Engineer: The target is a DUF2949 domain-containing protein from cyanobacteria, and the site spans helices and their adjoining loops.

The target sequence is MENRRFAQFVRFLEADLAIPTSDLLLALRHSEQNLSILPMILWQYGLISVTQLDQIFDWLYGNV

The starting nanobody is EVQLVESGGGLVQPGGSLRLSCAASGFTISSYVMSWVRQAPGKGLEWIGTIMTTGRIYYNPSLKSLVTISRDNSKNTLYLQMNSLRAEDTATYYCAAEPAPDTPTGQRRPMYWGQGTTVTVSS

Predicted starting complex, target first:
């Protein structure tokens, strides 16, 4: 993922989904910054709802 | 007890197709977020795709043309159809399950993994 798209994704998570920065940093640390598994890490730690997981996948992959 | 058992792996020639199965017991798969993940020898985990409790499916875009996820709720079984296989698709393939409450709880959800089934793509 390009740095610009990564920054846009982070803003989506924080601004639109209201995920606290501390939760995001925790998930990024556990994913070793691997963006492909980040949604599942957020979900596994109970940091997002199933609805938010669906929104994240839709943002990342929903028109493909 | 919650169990996931992958099957259907084996040796396949390049260009071939294979369908993997993930039989679940101890829970109803339609109530869980279900995923396929693979690990090639010496590599990290690679996410393949996820089926939501609603049945909506998301795929890793680099694999989307090669794979199809489905489930058969009457058999409590998740499937991964793979086509046009290449040597780089050689890996152990795992299914994973997580319960699907609709609200965040602030607690870790249990994640269940199968033992995996190995796919080798070689002539």
């Amino acid at each position: 993922m390009e740095n610009r798209r990564f920054a846009q994704f982070v803003r989506f998570l924080e601004a639109d989904l209201a995920i606290p920065t501390s939760d995001l940093l925790l998930a990024l640390r556990h994913s070793e910054q691997n963006l492909s598994i980040l949604p599942m890490i957020l979900w596994q730690y109970g940091l997002i709802s199933v609805t938010q997981l669906d929104q994240i996948f839709d943002w990342l992959y929903g028109n493909v | 007890e919650v169990q996931l058992v992958e099957s259907g792996g084996g040796l396949v020639q390049p260009g071939g197709s294979l369908r993997l199965s993930c039989a679940a017991s101890g829970f109803t798969i339609s109530s869980y977020v279900m995923s396929w993940v693979r690990q090639a020898p010496g590599k990290g985990l690679e996410w393949i795709g996820t089926i939501m409790t609603t049945g909506r499916i998301y795929y890793n875009p680099s694999l989307k043309s090669l794979v199809t996820i489905s489930r058969d709720n009457s058999k409590n079984t998740l499937y991964l159809q793979m086509n046009s296989l290449r040597a780089e698709d050689t890996a152990t393939y795992y299914c994973a399950a997580e319960p699907a409450p609709d609200t965040p709880t602030g607690q870790r959800r249990p994640m269940y993994w199968g033992q995996g089934t190995t796919v080798t793509v070689s002539s």

How do they meet?

Analyst: Every structure and outcome here comes from a prediction model, so real binding may differ. Numbering is sequential along each chain, not by an antibody scheme. The binder's CDR2 and nearby framework cover target Asp54, Phe57, Asp58 and Tyr61, while CDR3 lies against target Trp43 and the loop around Gly46.

Engineer: What does Tyr58Gly/Pro99Gly/Gln107Asp do to the binder?

Analyst: It is predicted to be very harmful. In CDR2, Tyr58 originally hydrogen-bonds to target Asp54 and rests against Phe57 and Asp58. In CDR3, Pro99 grazes target Trp43 and the Gln107 backbone bonds to target Gly46. The variant has no reliable pose, so blaming the missing ring or a looser loop is inference.

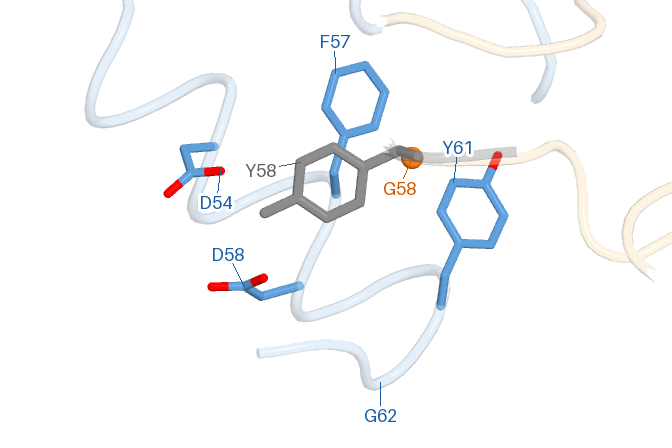
Tyr58Gly is shown with the old side chain gray, the new residue orange, and target residues including Asp54, Phe57 and Asp58 blue. In every panel, a dashed line is a polar contact in that particular model; the text goes by what most predictions agree on, which may be fewer bonds.

Engineer: And Val33Ala/Met52Arg/Pro101Gly, again from the start?

Analyst: That underperforms badly in silico, with no dependable placement. Val33 in CDR1 and Pro101 in CDR3 ordinarily touch target Trp43, while Met52 in CDR2 meets target Leu53, Asp54 and Phe57. The edits may uncover the tryptophan and push charge against nonpolar surface.

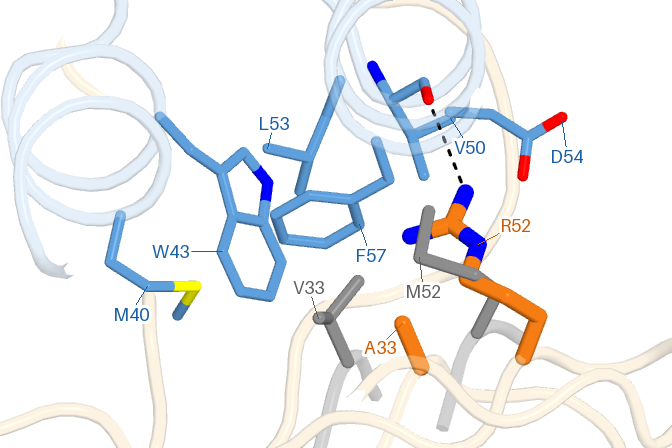
Met52Arg and Val33Ala appear with target Trp43, Leu53 and Phe57.

Engineer: What about Thr50Leu/Arg56His/Arg108Asn?

Analyst: It is expected to hurt. Beforehand, Thr50 touches target Phe57, Arg108 touches target Tyr45, and Arg56 forms salt bridges with target Asp54 and Asp58. Mostly neutral histidine probably suits those acids less, though the new contacts are uncertain.

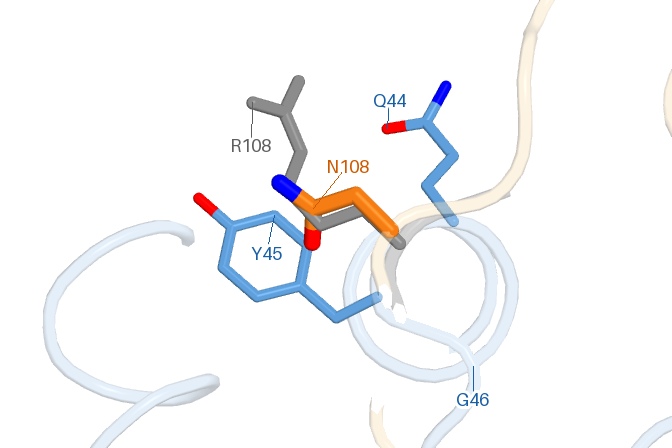
Arg108Asn is shown with target Gln44, Tyr45 and Gly46.

Engineer: How does Tyr58Asp/Pro99Leu/Arg109Tyr fare?

Analyst: It is predicted to destabilize the complex severely, leaving the pose unresolved. Arg109 in CDR3 normally lies against target Trp43 and hydrogen-bonds to the backbones of Trp43, Gln44 and Ile48. Tyrosine is unlikely to reproduce that network, and aspartate at binder position 58 would face the target's acids.

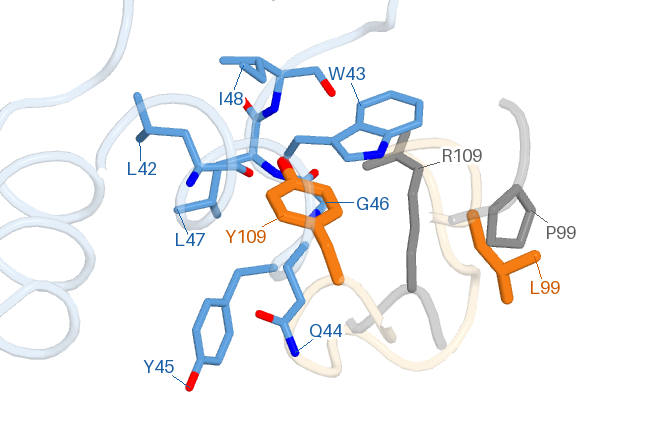
Arg109Tyr and Pro99Leu are overlaid on the earlier pose, with target Trp43, Gln44 and Ile48.

Engineer: And Pro99Gln/Ala100Val/Gly106Leu?

Analyst: This design underperforms in silico. Ala100 starts against target Trp43 and Val50, and Gly106 bonds backbone to backbone with target Gly46. Larger residues might distort this close approach, but no trustworthy pose shows it.

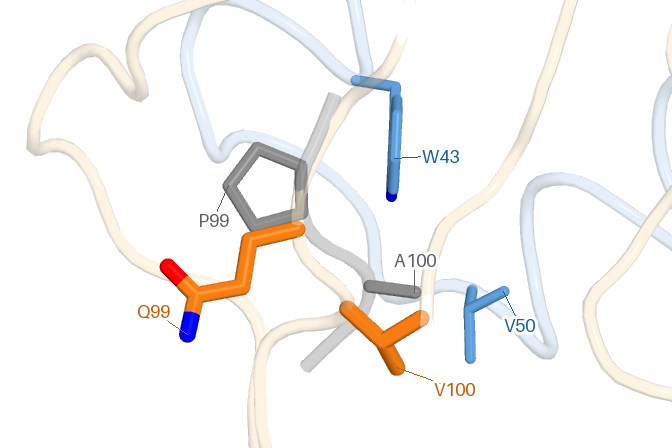
Ala100Val and Pro99Gln appear with target Trp43 and Val50.

Engineer: What comes of Val33Gly/Glu98Leu/Arg109Gly?

Analyst: The combination is predicted to be harmful. All three original residues touch target Trp43, and Glu98 in CDR3 also hydrogen-bonds to it. The glycines plausibly strip away support, and with the geometry uncertain, leucine cannot be judged separately.

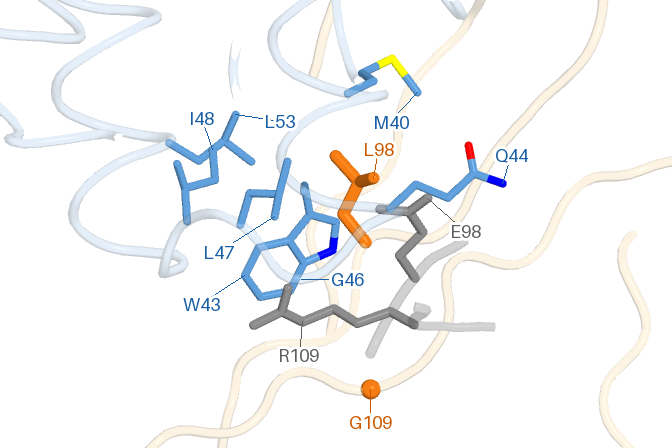
Glu98Leu and Arg109Gly are shown with target Met40, Trp43 and Gln44.

Engineer: How about Val33Trp/Gly106Tyr/Gln107Ile?

Analyst: It is expected to hurt greatly, and no clear pose emerges. Tryptophan may crowd target Trp43 where valine fits, while the other edits could disturb the backbone bonds to target Gly46.

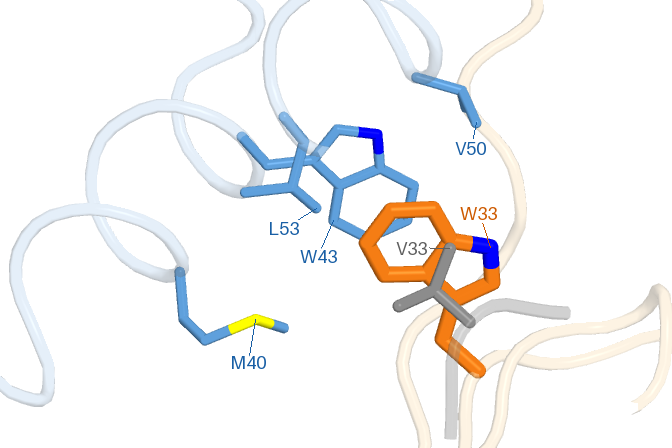
Val33Trp appears with target Met40, Trp43 and Leu53.

Engineer: And Met52Trp/Tyr58Phe/Gly106His?

Analyst: That is predicted to be very harmful. Phenylalanine lacks the hydroxyl that Tyr58 offers target Asp54, tryptophan may be too bulky beside target Phe57, and histidine may strain the loop at target Gly46. The placement is too uncertain to confirm these ideas.

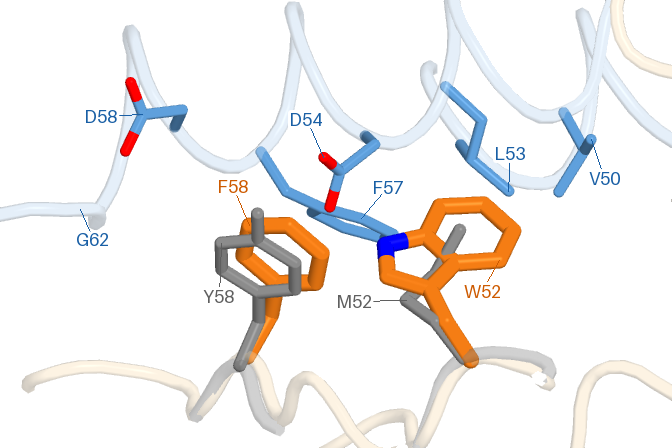
Met52Trp and Tyr58Phe are overlaid on the earlier pose, with target Asp54 and Phe57.

Engineer: What does Pro99Lys/Pro101Thr/Met111Ile do?

Analyst: It is predicted to be helpful, and becomes the best design so far. Position 101 trades contact with target Trp43 for a backbone hydrogen bond to Val50. Lys99 still only grazes target Trp43, and Ile111 retains the contact with target Gln44. Removing prolines frees backbone amides and may let CDR3 settle better, though no edit is isolated.

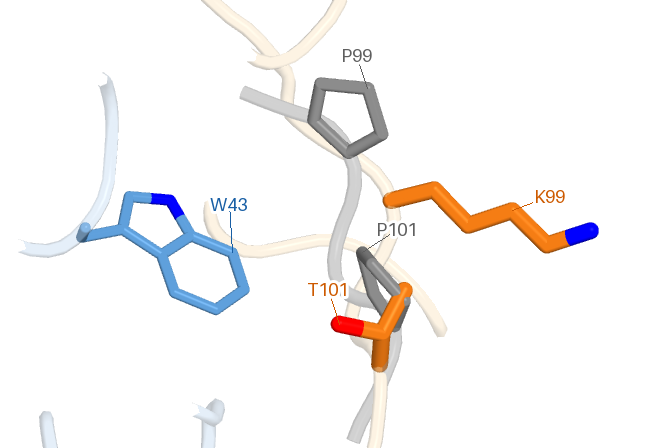
Pro101Thr and Pro99Lys appear with target Trp43.

Engineer: Carrying those forward, what about Thr50Ile/Arg56Lys/Pro104His?

Analyst: It underperforms in silico. Ile50 preserves contact with target Met40 and Phe57, and Lys56 keeps the salt bridge to target Asp58. His104 leaves target Leu47 and hydrogen-bonds to Gln52, while binder Met52 loses target Phe57. These mixed changes do not clearly explain the decline.

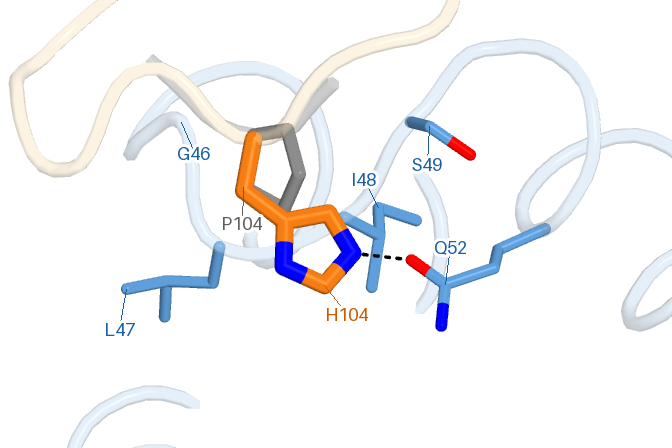
Pro104His is shown with target Leu47, Ile48, Ser49 and Gln52.

Engineer: And Thr54Ser/Thr101Pro/Asp102Thr?

Analyst: It is predicted to destabilize the complex greatly, with no credible pose. Binder Thr54 has no steady partner, and Asp102 only brushes target Ser49 and Val50. Restoring proline removes the backbone amide hydrogen at 101, possibly undoing the arrangement that bonds to target Val50.

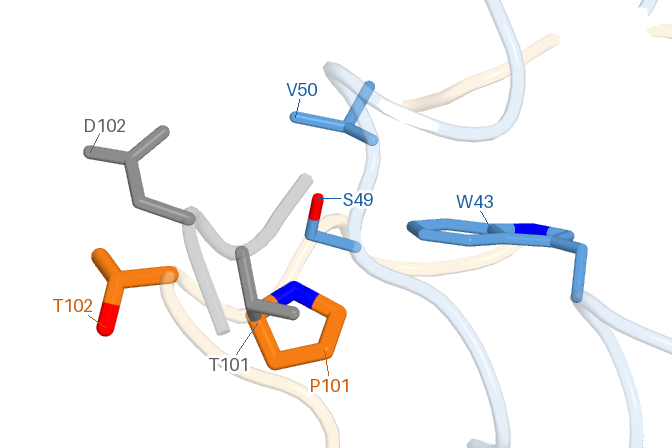
Thr101Pro and Asp102Thr appear with target Trp43, Ser49 and Val50.

Engineer: How does Tyr58Leu/Asp102His/Arg109Ser compare?

Analyst: It underperforms the best design so far by a wide margin in silico. Its contacts are unresolved, but leucine cannot supply tyrosine's hydrogen bond to target Asp54, and serine probably cannot reach the backbones of target Trp43 and Ile48 as arginine does.

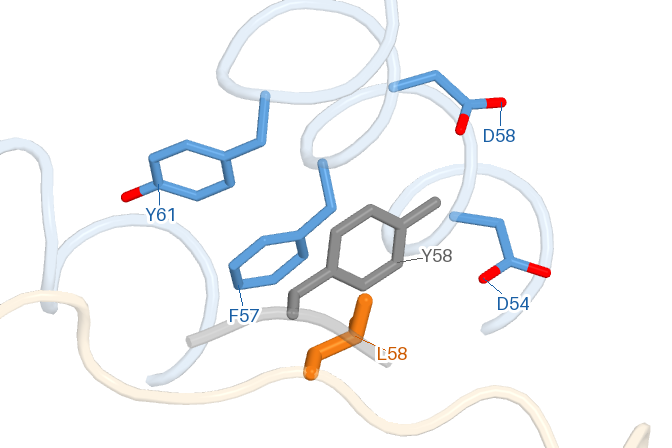
Tyr58Leu is shown with target Asp54, Phe57 and Tyr61.

Engineer: What about Ile29Leu/Thr53Ser/Glu98Met?

Analyst: This is expected to help greatly, and is now the best design so far. Where Glu98 rests only against target Trp43, Met98 also reaches target Met40. Binder Ser35 and Val37 join it there, and the backbone of framework Leu45 bonds to target Asn34, although some packing on target Trp43, Val50 and Leu53 is lost elsewhere. A flexible, uncharged chain probably suits this hydrophobic patch better than a carboxylate. Positions 29 in CDR1 and 53 in CDR2 make no steady contact before or after, but could contribute indirectly.

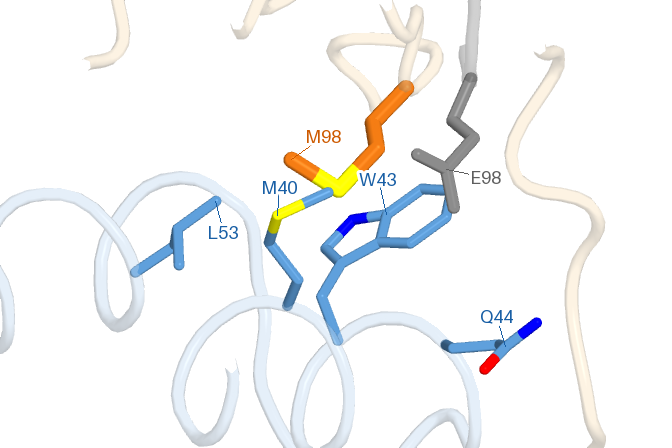
Glu98Met appears with target Met40 and Trp43.

Engineer: With those kept, what does Thr50Phe/Met98Phe/Thr101Leu do?

Analyst: It is predicted to be very harmful. The edited residues actually gain contacts: Phe50 with target Met40, Phe98 with target Leu53, and Leu101 with target Trp43 and Val50. However, binder Ser35 and Val37 lose target Met40, and framework Trp47 loses its backbone bond to target Ser36. The rings may prop the surfaces apart.

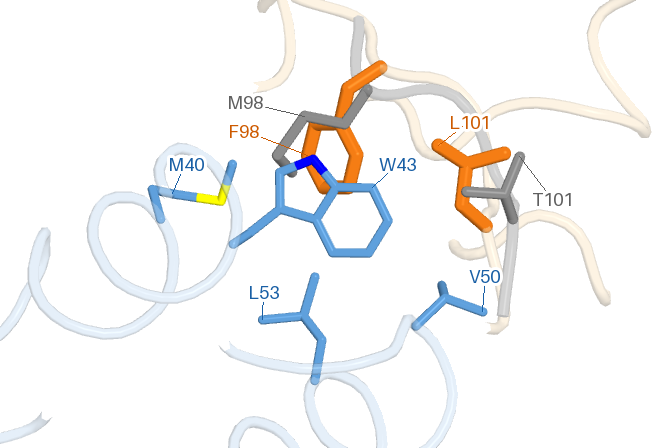
Met98Phe and Thr101Leu are shown with target Met40, Trp43, Val50 and Leu53.

Engineer: And Ser35Thr/Tyr58His/Thr105Asn?

Analyst: That is expected to hurt considerably. Thr35 still meets target Met40. His58 keeps a hydrogen bond to target Asp54 and contact with Phe57, but loses Asp58 and Tyr61, suggesting the smaller ring covers this helix poorly. Asn105 gives up the backbone bond to target Gly46, and neighbouring Pro104 comes away from target Ile48 and Ser49.

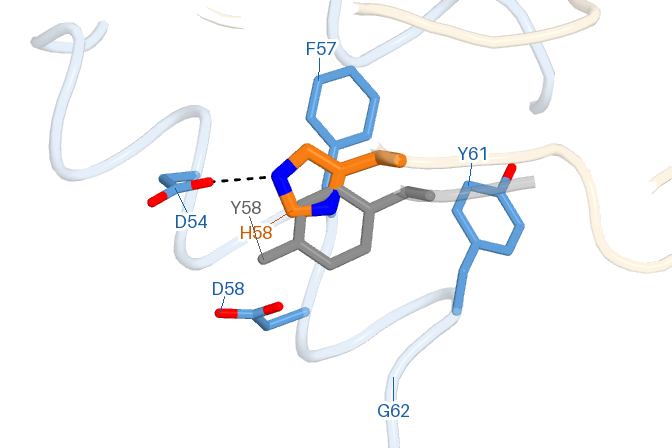
Tyr58His appears with target Asp54, Phe57, Asp58 and Tyr61.

Engineer: How about Met98Gln/Thr101Ser/Gln107Leu?

Analyst: In silico, it underperforms sharply. Gln98 keeps target Trp43 but loses Met40, perhaps because an amide is too polar there. Ser101, like threonine, makes only glancing contact, and Leu107 loses the backbone bond to target Gly46.

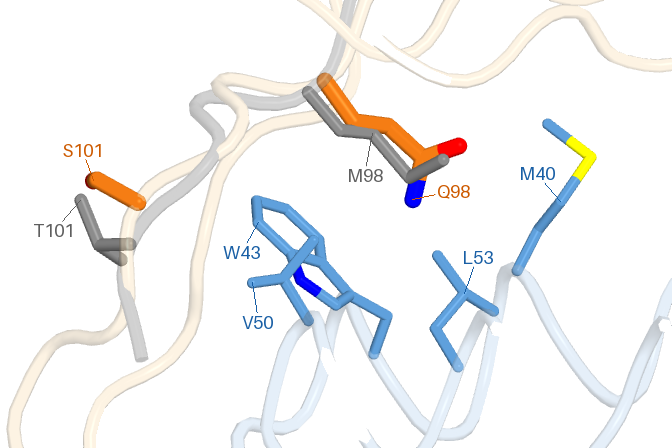
Met98Gln and Thr101Ser are shown with target Met40, Trp43 and Val50.

Engineer: What comes of Ala100Tyr/Asp102Glu/Ile111Tyr?

Analyst: The design is predicted to destabilize the complex markedly. Tyr100 settles against target Val50 and Tyr111 adds a bond to the backbone of target Met40, yet binder Met98 loses that methionine. Glu102 also drops aspartate's hydrogen bonds to target Thr51, so length may matter even when charge is preserved.

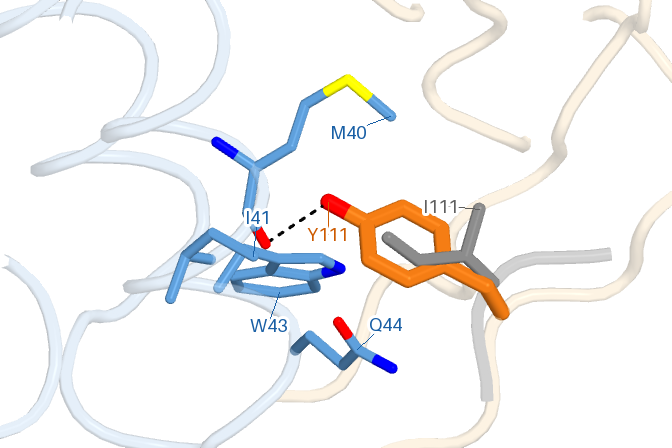
Ile111Tyr appears with target Met40, Trp43 and Gln44.

Engineer: And Met98Gln/Arg108Ile/Ile111Gly?

Analyst: It is expected to hurt badly. Gln98 hydrogen-bonds to target Trp43 but leaves Met40. Ile108 only skims target Gln44 and Tyr45, where arginine packs, and Gly111 abandons target Met40, Trp43 and Gln44. With binder Ser35 and Val37 also losing target Met40, the hydrophobic cluster seems to come apart.

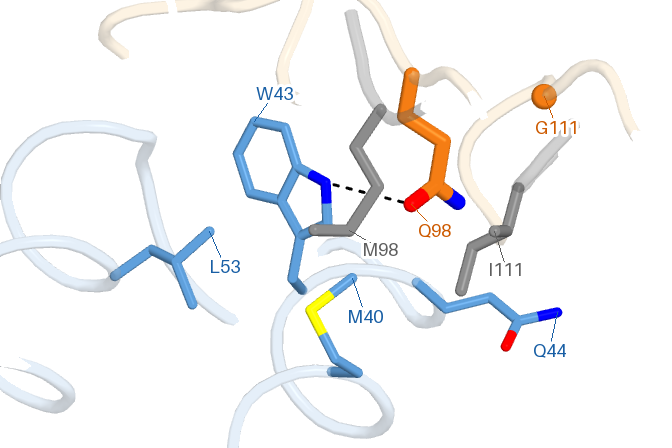
Met98Gln and Ile111Gly are shown with target Met40, Trp43 and Gln44.

Engineer: What about Lys99Leu/Asp102Val/Ile111Tyr?

Analyst: That is predicted to be very harmful. Leu99 gains a backbone bond to target Trp43, but Tyr111 loses contact with that ring. Val102 forfeits the bonds to target Thr51, and Pro104 leaves target Ile48 and Ser49, suggesting that this stretch of CDR3 loosens.

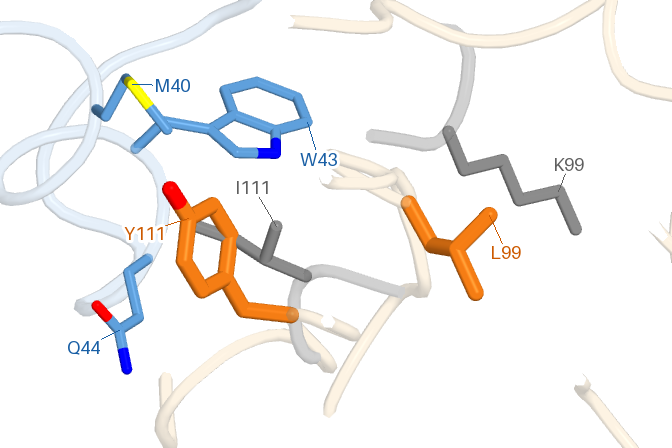
Ile111Tyr and Lys99Leu appear with target Met40, Trp43 and Gln44.

Engineer: Which design is best overall?

Analyst: The one carrying Ile29Leu/Thr53Ser/Glu98Met/Pro99Lys/Pro101Thr/Met111Ile, which far outperforms the start in silico and has a confidently predicted interface.

Its sequence is EVQLVESGGGLVQPGGSLRLSCAASGFTLSSYVMSWVRQAPGKGLEWIGTIMSTGRIYYNPSLKSLVTISRDNSKNTLYLQMNSLRAEDTATYYCAAMKATDTPTGQRRPIYWGQGTTVTVSS

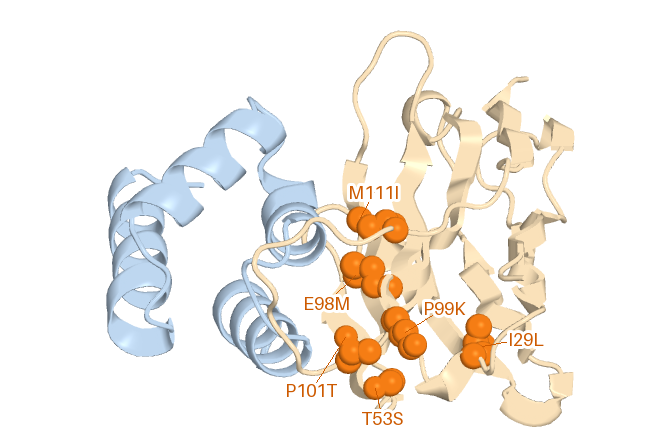
The whole final complex shows the target in pale blue, the binder in pale orange, and side chains that differ from the start as orange spheres.

Engineer: What does this target want from a binder?

Analyst: The predictions favor medium-sized hydrophobic side chains, Met98 and Ile111, against target Met40 and Trp43, with binder Ser35, Val37 and Trp113 also surrounding target Met40. They favor Trp47, Thr50 and Met52 over target Phe57, with Tyr58's ring and hydroxyl and Arg56's positive charge facing the target's acids.

In CDR3, they favor short, polar Asp102 at target Thr51, the backbone of residues 105 to 107 against target Gly46, and long Arg109 donating hydrogen bonds to the target backbone.

Because the edits come in groups, individual preferences remain inferences. Still, the predictions disfavor designs that replace Tyr58, Gly106 or Arg109, make position 98 polar, or add bulky rings around target Met40, even when those rings make new contacts.